The target was an SMI1/KNR4 family protein from Bacillaceae.

Target sequence: MSFNEIEEKLKDFEIEIFSEKDHVKEEIEEIEKKYKIKLPDDYKQFLLKYGASMICDDDVFYKSLEQDTWSEDEFQVVEFFYGLEETELDLDIQDKIDSYSERFPEGIIPIASSPFGNEICLQAKGDNIGKIYFWDHEYRKSEGDFFLVANTFTDFIKSLVKKL

Starting minibinder: MSLAEEIDYAKEEMEYYVKELREVKSELFAVEASSSDDSDAIAERKRLKQESKELFKEIKDLFREKKALKAELAAQ

Predicted complex (target, then binder):
């Protein structure tokens, strides 16, 4: 089961979870209905257990399948994973979906923040459900471009490494 | 202040800085909606990017402080 692979990988890191309440799968099903999307099982399980969190280790980065030349930081980082709970921390996934609804293609949703206002996104509709993209907001007047990071959420999490 | 209270305080400080980082990012979006030919806007974008990087480091420093306090409490 791929969620077991996610949890095994996450043992490499120290994670702060900001969520204060337990969530149930029915909450995700309501989100899928509301936005007419389908979330992959591995991400749904991550969202329930680790939503609204950060990896606290220094120098943790992921390697994108397409993004290998983004240059203003030497590292590609995940800042905060979004969650199911409305908080003043601005980490509620529904608020983020709404915020980007006019900027993102249909069926692409933000799932985590990246430095400098960039987003890590998941394809939740169509033929490529589960693919992970990096959105670079700095391309002027184009709303940024999407770059393939990983083919699944599990592969994305497994790509995380610490640089010593 | 007890170790348990210090741990709670560190958690509250982390959450305060997470909120500040989100606000800095919102400010960055607002500045980037303006003309890129404006030298003041370019300088402000650079300043905000540096501030966001420093805030993220502060959050991680607070996490390490909280972890050290938890270890001290567990040793009592």
């Amino acid at each position: 089961m791929s969620f077991n692979e996610i949890e095994e990988k996450l043992k490499d890191f120290e994670i702060e979870i900001f969520s204060e309440k337990d969530h149930v799968k029915e909450e995700i099903e309501e989100i899928e209905k509301k936005y007419k999307i389908k979330l992959p099982d591995d991400y749904k399980q991550f969202l329930l257990k680790y939503g609204a969190s950060m990896i606290c280790d220094d120098d943790v980065f992921y390697k994108s399948l397409e993004q290998d030349t983004w240059s203003e930081d030497e590292f590609q980082v995940v800042e905060f994973f979004y969650g199911l709970e409305e908080t003043e921390l601005d980490l509620d996934i529904q608020d983020k979906i709404d915020s980007y609804s006019e900027r993102f293609p249909e069926g692409i949703i933000p799932i985590a923040s990246s430095p400098f206002g960039n987003e890590i996104c998941l394809q939740a509709k169509g033929d490529n459900i589960g693919k992970i993209y990096f959105w670079d907001h700095e391309y002027r007047k184009s709303e940024g471009d999407f770059f393939l990071v990983a083919n699944t959420f599990t592969d994305f999490i497994k790509s995380l490494v610490k640089k010593l | 202040m007890s170790l348990a209270e210090e741990i709670d305080y560190a958690k509250e400080e982390m959450e305060y800085y997470v909120k500040e980082l989100r606000e800095v990012k919102s400010e960055l979006f607002a500045v980037e909606a303006s003309s890129s030919d404006d030298s003041d806007a370019i300088a402000e974008r650079k300043r905000l990017k540096q501030e966001s990087k420093e805030l993220f480091k502060e959050i991680k420093d607070l996490f390490r402080e909280k972890k050290a306090l938890k270890a001290e409490l567990a040793a009592q």

All structures and binding outcomes here were computed rather than measured.

## Step 1: Positions 15 and 60

E15D+K60F, compared with the starting design, was predicted to reduce affinity sharply. In binder helix 1, Glu15 had rested against target Leu89; in helix 2, Lys60 had lain along target Met54 and Cys56 and hydrogen-bonded to the Asp57 backbone. Phenylalanine cannot make that bond, but the variant could not be placed reliably, so its contacts remained unknown.

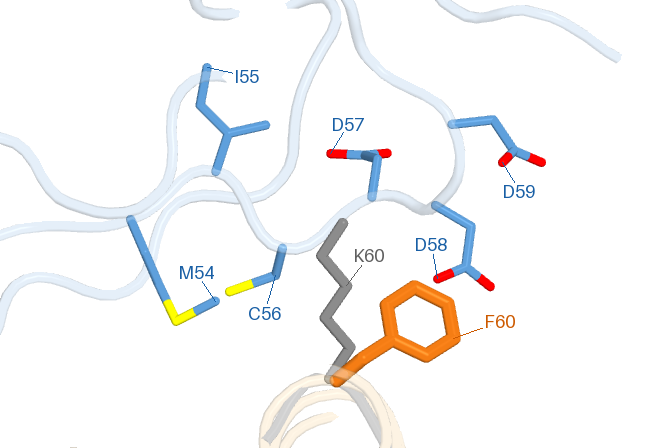
K60F laid onto the earlier pose near target Met54, Cys56 and Asp57, with the old side chain gray, the new one orange and target residues blue. Here and below, any dashes link polar atoms that lie close in one sampled model; the discussion ignores those that don't recur across predictions.

## Step 2: Positions 29 and 49

With F29L+K49R, predicted binding stayed about the same, and neither replacement was kept. Binder Leu29 retained target His137 and traded Gly117 for Trp135. Binder Arg49 preserved lysine's contact with target Phe116 and salt bridge to Glu138, while adding Trp70. Both apparently filled the old roles.

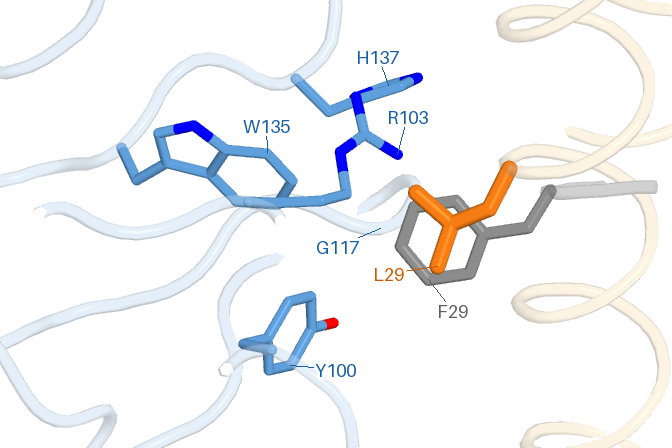
F29L beside target Gly117, Trp135 and His137.

## Step 3: Positions 25 and 36

The K25D+S36G variant was modelled to bind far more tightly and became the incumbent. Binder Lys25 had formed a salt bridge with target Glu79 and a hydrogen bond to the Ser114 backbone. Aspartate instead nestled against target Phe116 and bonded to its backbone, perhaps outweighing repulsion from Glu79. In the binder's loop, Gly36 only grazed target Arg140, though neither replacement was tested alone.

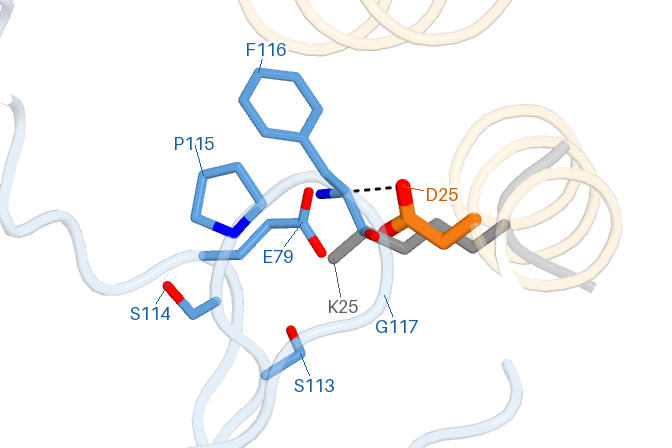
K25D among target Glu79, Ser114 and Phe116.

## Step 4: Positions 18, 19 and 63

Taking on V18L+K19A+F63W brought a large predicted loss of binding. Binder Leu18 lost valine's contact with target Phe18, and binder Ala19 gave up the salt bridge to target Glu88. Binder Trp63 hydrogen-bonded to target Glu16 but left Glu14. Any of these losses could have contributed.

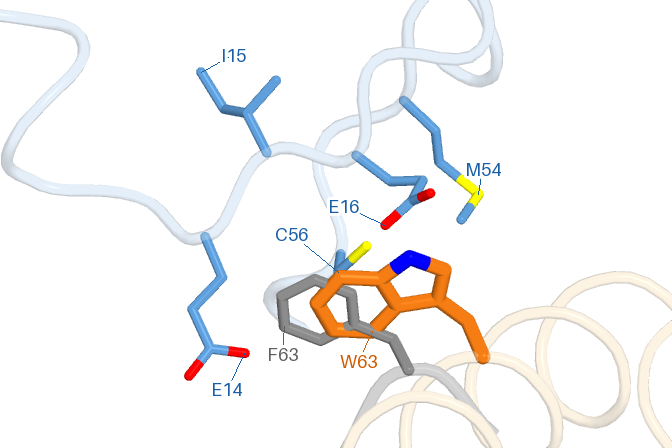
F63W near target Glu14, Glu16, Met54 and Cys56.

## Step 5: Positions 21 and 60

L21P+K60H was predicted to weaken affinity greatly relative to the incumbent, and no dependable pose emerged. Binder Leu21 had touched target Glu79 and Phe80, and proline there probably disturbed helix 1. Histidine may also have lacked lysine's reach to the target's Asp57 backbone.

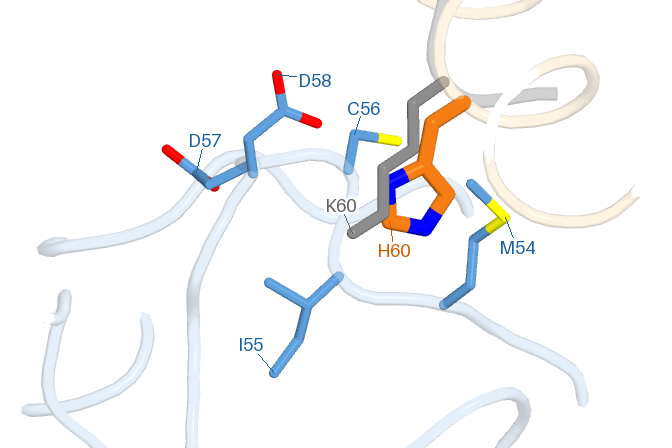
K60H near target Met54, Cys56 and Asp57.

## Step 6: Positions 59, 63 and 64

With I59L+F63L+R64Q, computed binding was worse. The pose shifted, binder residue 59 moved from target Met54 to Phe80, and binder Leu63 lacked phenylalanine's contacts with target Glu14 and Cys56. The binder's neutral Gln64 could not replace arginine's salt bridge to target Asp58, plausibly loosening this part of helix 2.

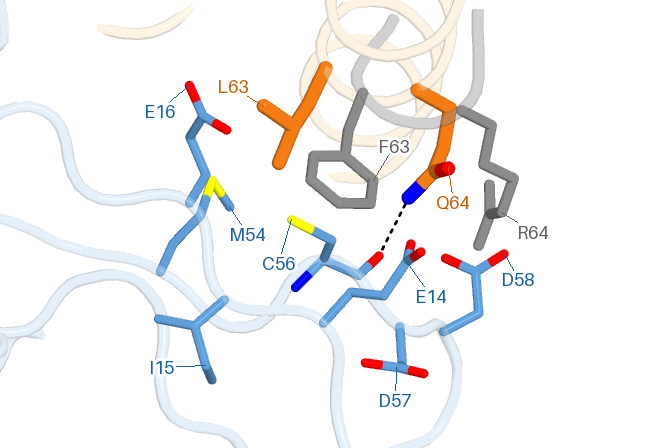
F63L+R64Q near target Glu14, Glu16, Cys56 and Asp58.

## Step 7: Position 32

The E32F variant was expected to bind less tightly than the incumbent. Binder Glu32, late in helix 1, had sat near the like charge of target Glu138 but also paired with Arg140. Phenylalanine touched both, along with His137, so losing the salt bridge may have cost more than relieving the repulsion gained in this background.

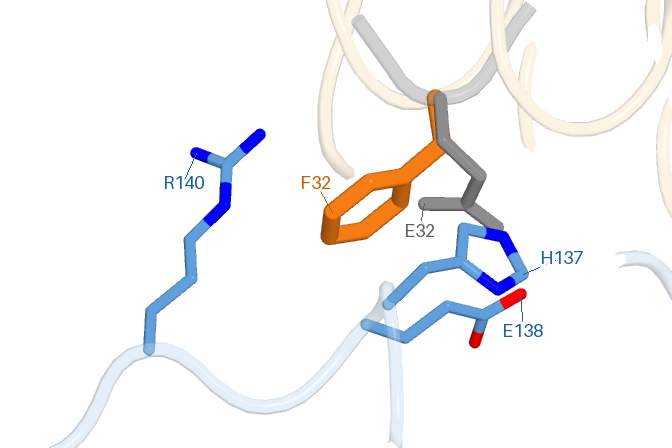
E32F beside target His137, Glu138 and Arg140.

## Step 8: Position 67

Introducing K67H produced a large loss in predicted binding. Binder Lys67 had formed a salt bridge with target Glu14, which the shorter, mostly neutral histidine scarcely reached. Helix 1 also lost contacts with target Glu16 and Phe18, suggesting that the charge pair helped seat the binder.

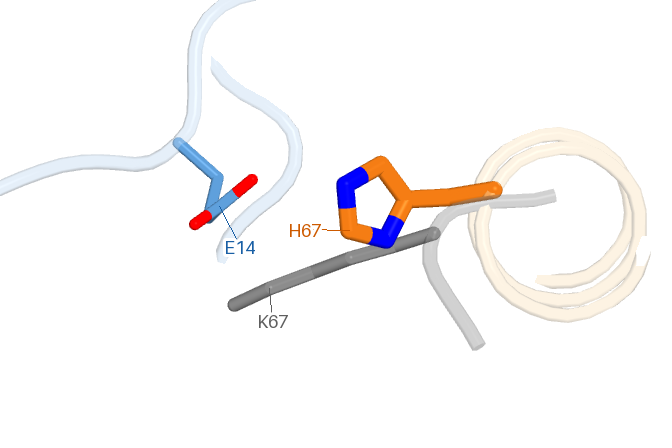
K67H opposite target Glu14.

## Step 9: Position 28

L28I was predicted to enhance affinity over the incumbent and was carried forward. Both side chains leaned from helix 1 onto target Phe116, while binder Lys19 lost its salt bridge to target Glu88. Isoleucine's branching may have fitted the ring better, but the contacts did not explain the gain.

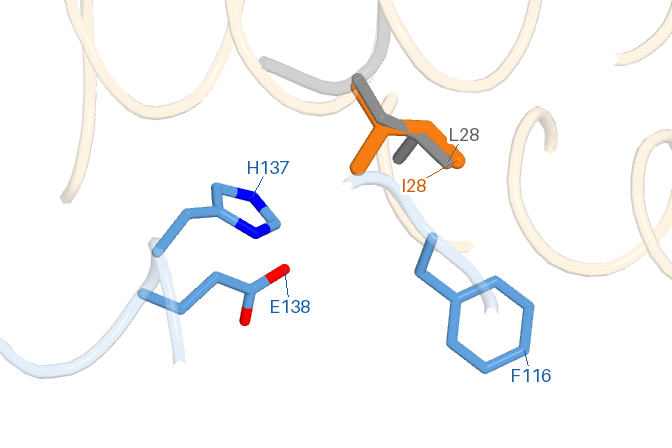
L28I beside target Phe116, His137 and Glu138.

## Step 10: Position 63

With F63Y, modelled binding was much worse. Binder Tyr63 kept target Glu16 and Cys56 but lost Glu14, and helix 1 lost contacts with target Glu16 and Phe18. In this setting, the added hydroxyl seemed to be poorly accommodated.

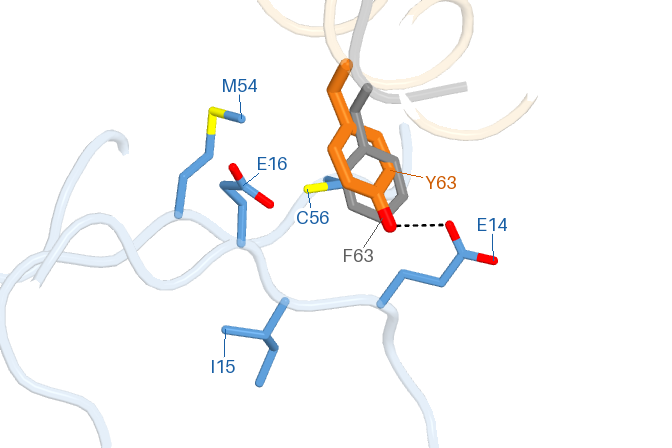
F63Y near target Glu14, Glu16, Met54 and Cys56.

## Step 11: Positions 29, 32 and 63

The F29V+E32F+F63Y variant was computed to bind more tightly and became the incumbent. Binder Val29 kept target His137 and exchanged Arg103 and Trp135 for Gly117. Binder Phe32 lay against target His137 and Glu138, shedding both the repulsion and the Arg140 salt bridge. This time binder Tyr63 stayed against target Glu14 and hydrogen-bonded to it.

Two of these replacements had been unfavorable alone. The smaller valine may have let them settle differently, but it was never isolated, so the gain belonged to the combination.

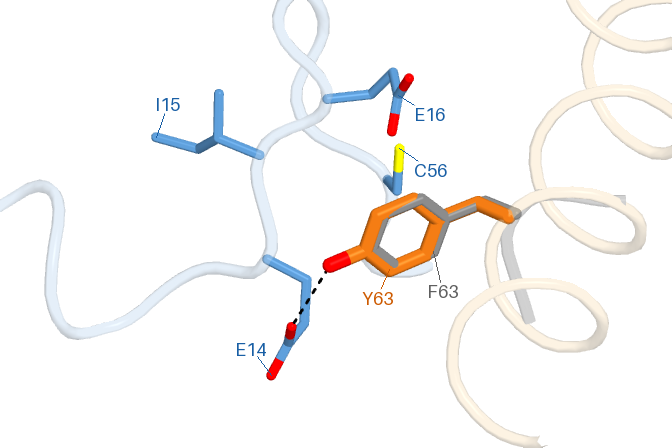
F63Y among target Glu14, Glu16 and Cys56.

## Step 12: Position 59

Taking on I59V left predicted binding essentially unchanged, and the incumbent stayed. Like isoleucine, valine reached from helix 2 to target Met54, suggesting that the extra carbon contributed little.

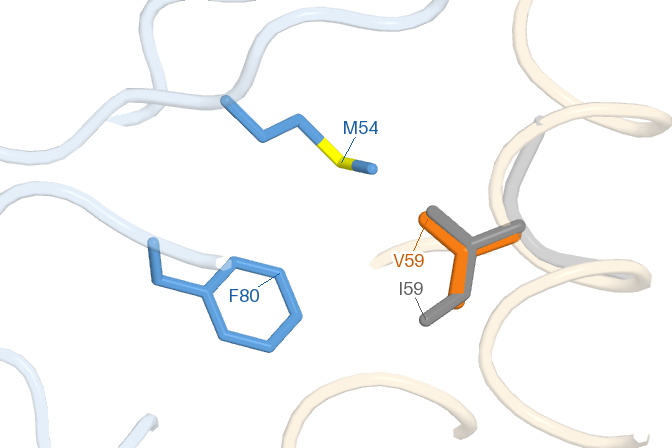
I59V near target Met54 and Phe80.

## Step 13: Position 21

L21I was predicted to preserve the incumbent's affinity and was not adopted. Either isomer met target Phe80 from helix 1, so this hydrophobic contact appeared tolerant of different branching.

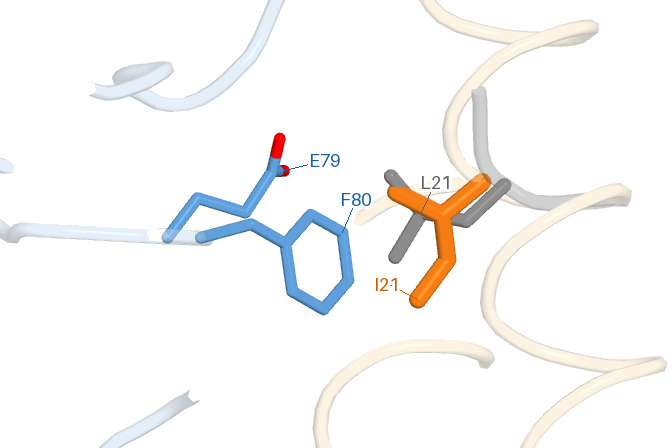
L21I beside target Glu79 and Phe80.

## Step 14: Positions 32 and 49

With F32E+K49Q, expected binding was worse. Binder Glu32 hydrogen-bonded to target His137 but put negative charge back beside Glu138. Meanwhile, binder Gln49 kept target Phe116 but lost Trp70 and the Glu138 salt bridge. Both replacements plausibly made that acidic residue harder to accommodate.

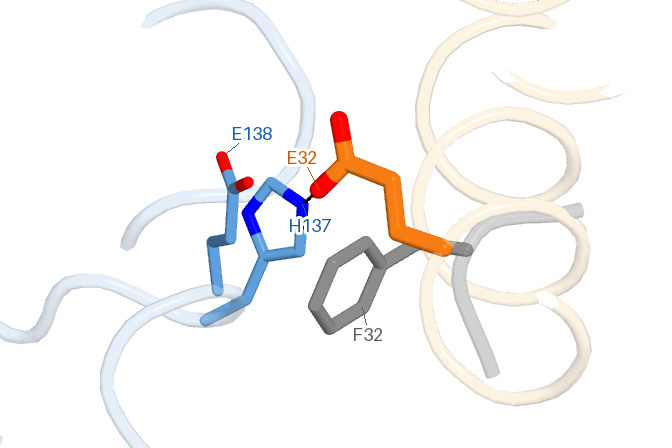
F32E beside target His137 and Glu138.

## Step 15: Positions 28, 45 and 53

The I28R+R45Y+K53M variant was modelled to bind far less tightly than the incumbent. Binder residues 28 and 53 both left target Phe116, arginine pairing with Glu138 and methionine meeting Pro115. Binder Tyr45 traded a salt bridge to target Glu138 for contacts including Trp70, Phe116 and Asn118. The pose shifted and binder Lys11 lost target Glu20, so the new contacts apparently came at the expense of the wider fit.

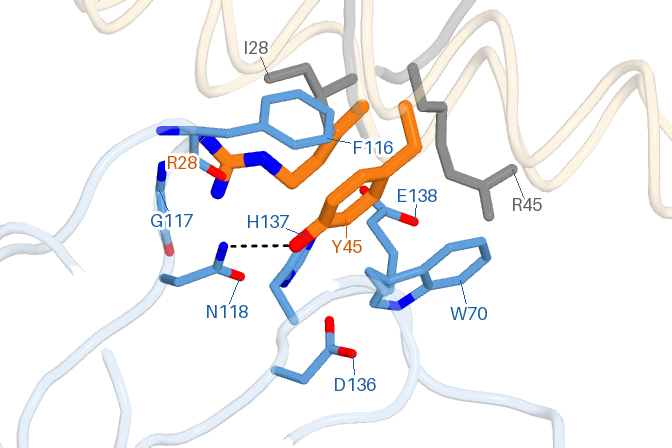
I28R+R45Y near target Trp70, Phe116 and Glu138, with the old binder laid onto the new pose.

## Step 16: Position 21

Introducing L21R caused a steep drop in computed binding. The binder's arginine abandoned target Phe80 for a salt bridge with Glu79, and the pose moved, breaking helix 1 contacts with target Glu16 and Glu20. A charge pair seemed a poor substitute for covering the aromatic ring.

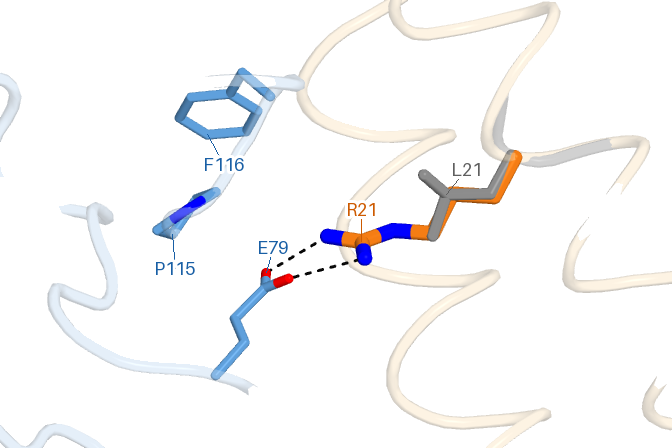
L21R near target Glu79, Pro115 and Phe116, with the old binder laid onto the new pose.

## Step 17: Positions 22 and 63

R22Y+Y63K, compared with the incumbent, was predicted to reduce affinity greatly. Binder Arg22 had lain against target Phe80, hydrogen-bonded to Tyr82 and paired with Asp90; tyrosine merely brushed Asp90 and Lys96. Binder Lys63 gained salt bridges to target Glu14 and Glu16 but lacked an aromatic ring. Losing the arginine network was a likely cause, though the effects were not separated.

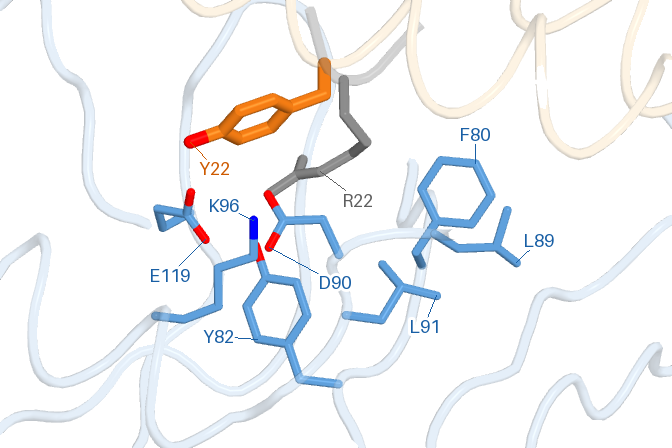
R22Y among target Phe80, Tyr82, Asp90 and Lys96.

## The resulting design

The best design came from step 11, carried K25D+L28I+F29V+E32F+S36G+F63Y, and was predicted to bind far better than the start.

Final sequence: MSLAEEIDYAKEEMEYYVKELREVDSEIVAVFASSGDDSDAIAERKRLKQESKELFKEIKDLYREKKALKAELAAQ

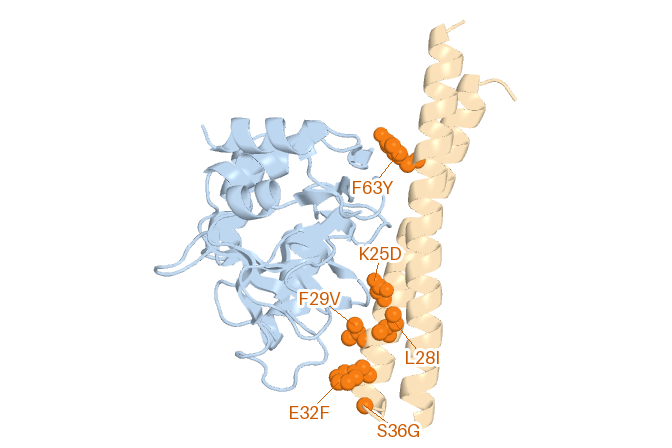
The final complex, with the target pale blue, the binder pale orange and side chains that differ from the start as orange spheres.

The predictions favored a hydrophobic center: binder Val18 and a leucine or isoleucine at 21 against target Phe80, binder Ile28 against target Phe116, and binder Phe56 with isoleucine or valine at 59 against target Met54.

Around it, they favored long, positive side chains facing the target's acids. The clearest case was binder Lys67 with target Glu14. Combined replacements also supported keeping binder Arg22, Lys49 (or arginine) and Arg64, opposite target Asp90, Glu138 and Asp58 respectively, and binder Lys60 at the target's Asp57 backbone. Charge matching was not enough as a guide, however: binder Asp25, arriving with Gly36, was favored despite nearby target Glu79.

The binder's Val29, Phe32 and Tyr63 were favored as a set. The predictions argued against introducing either of those aromatics alone, putting arginine or probably proline at binder position 21, or trading established hydrophobic contacts for new salt bridges.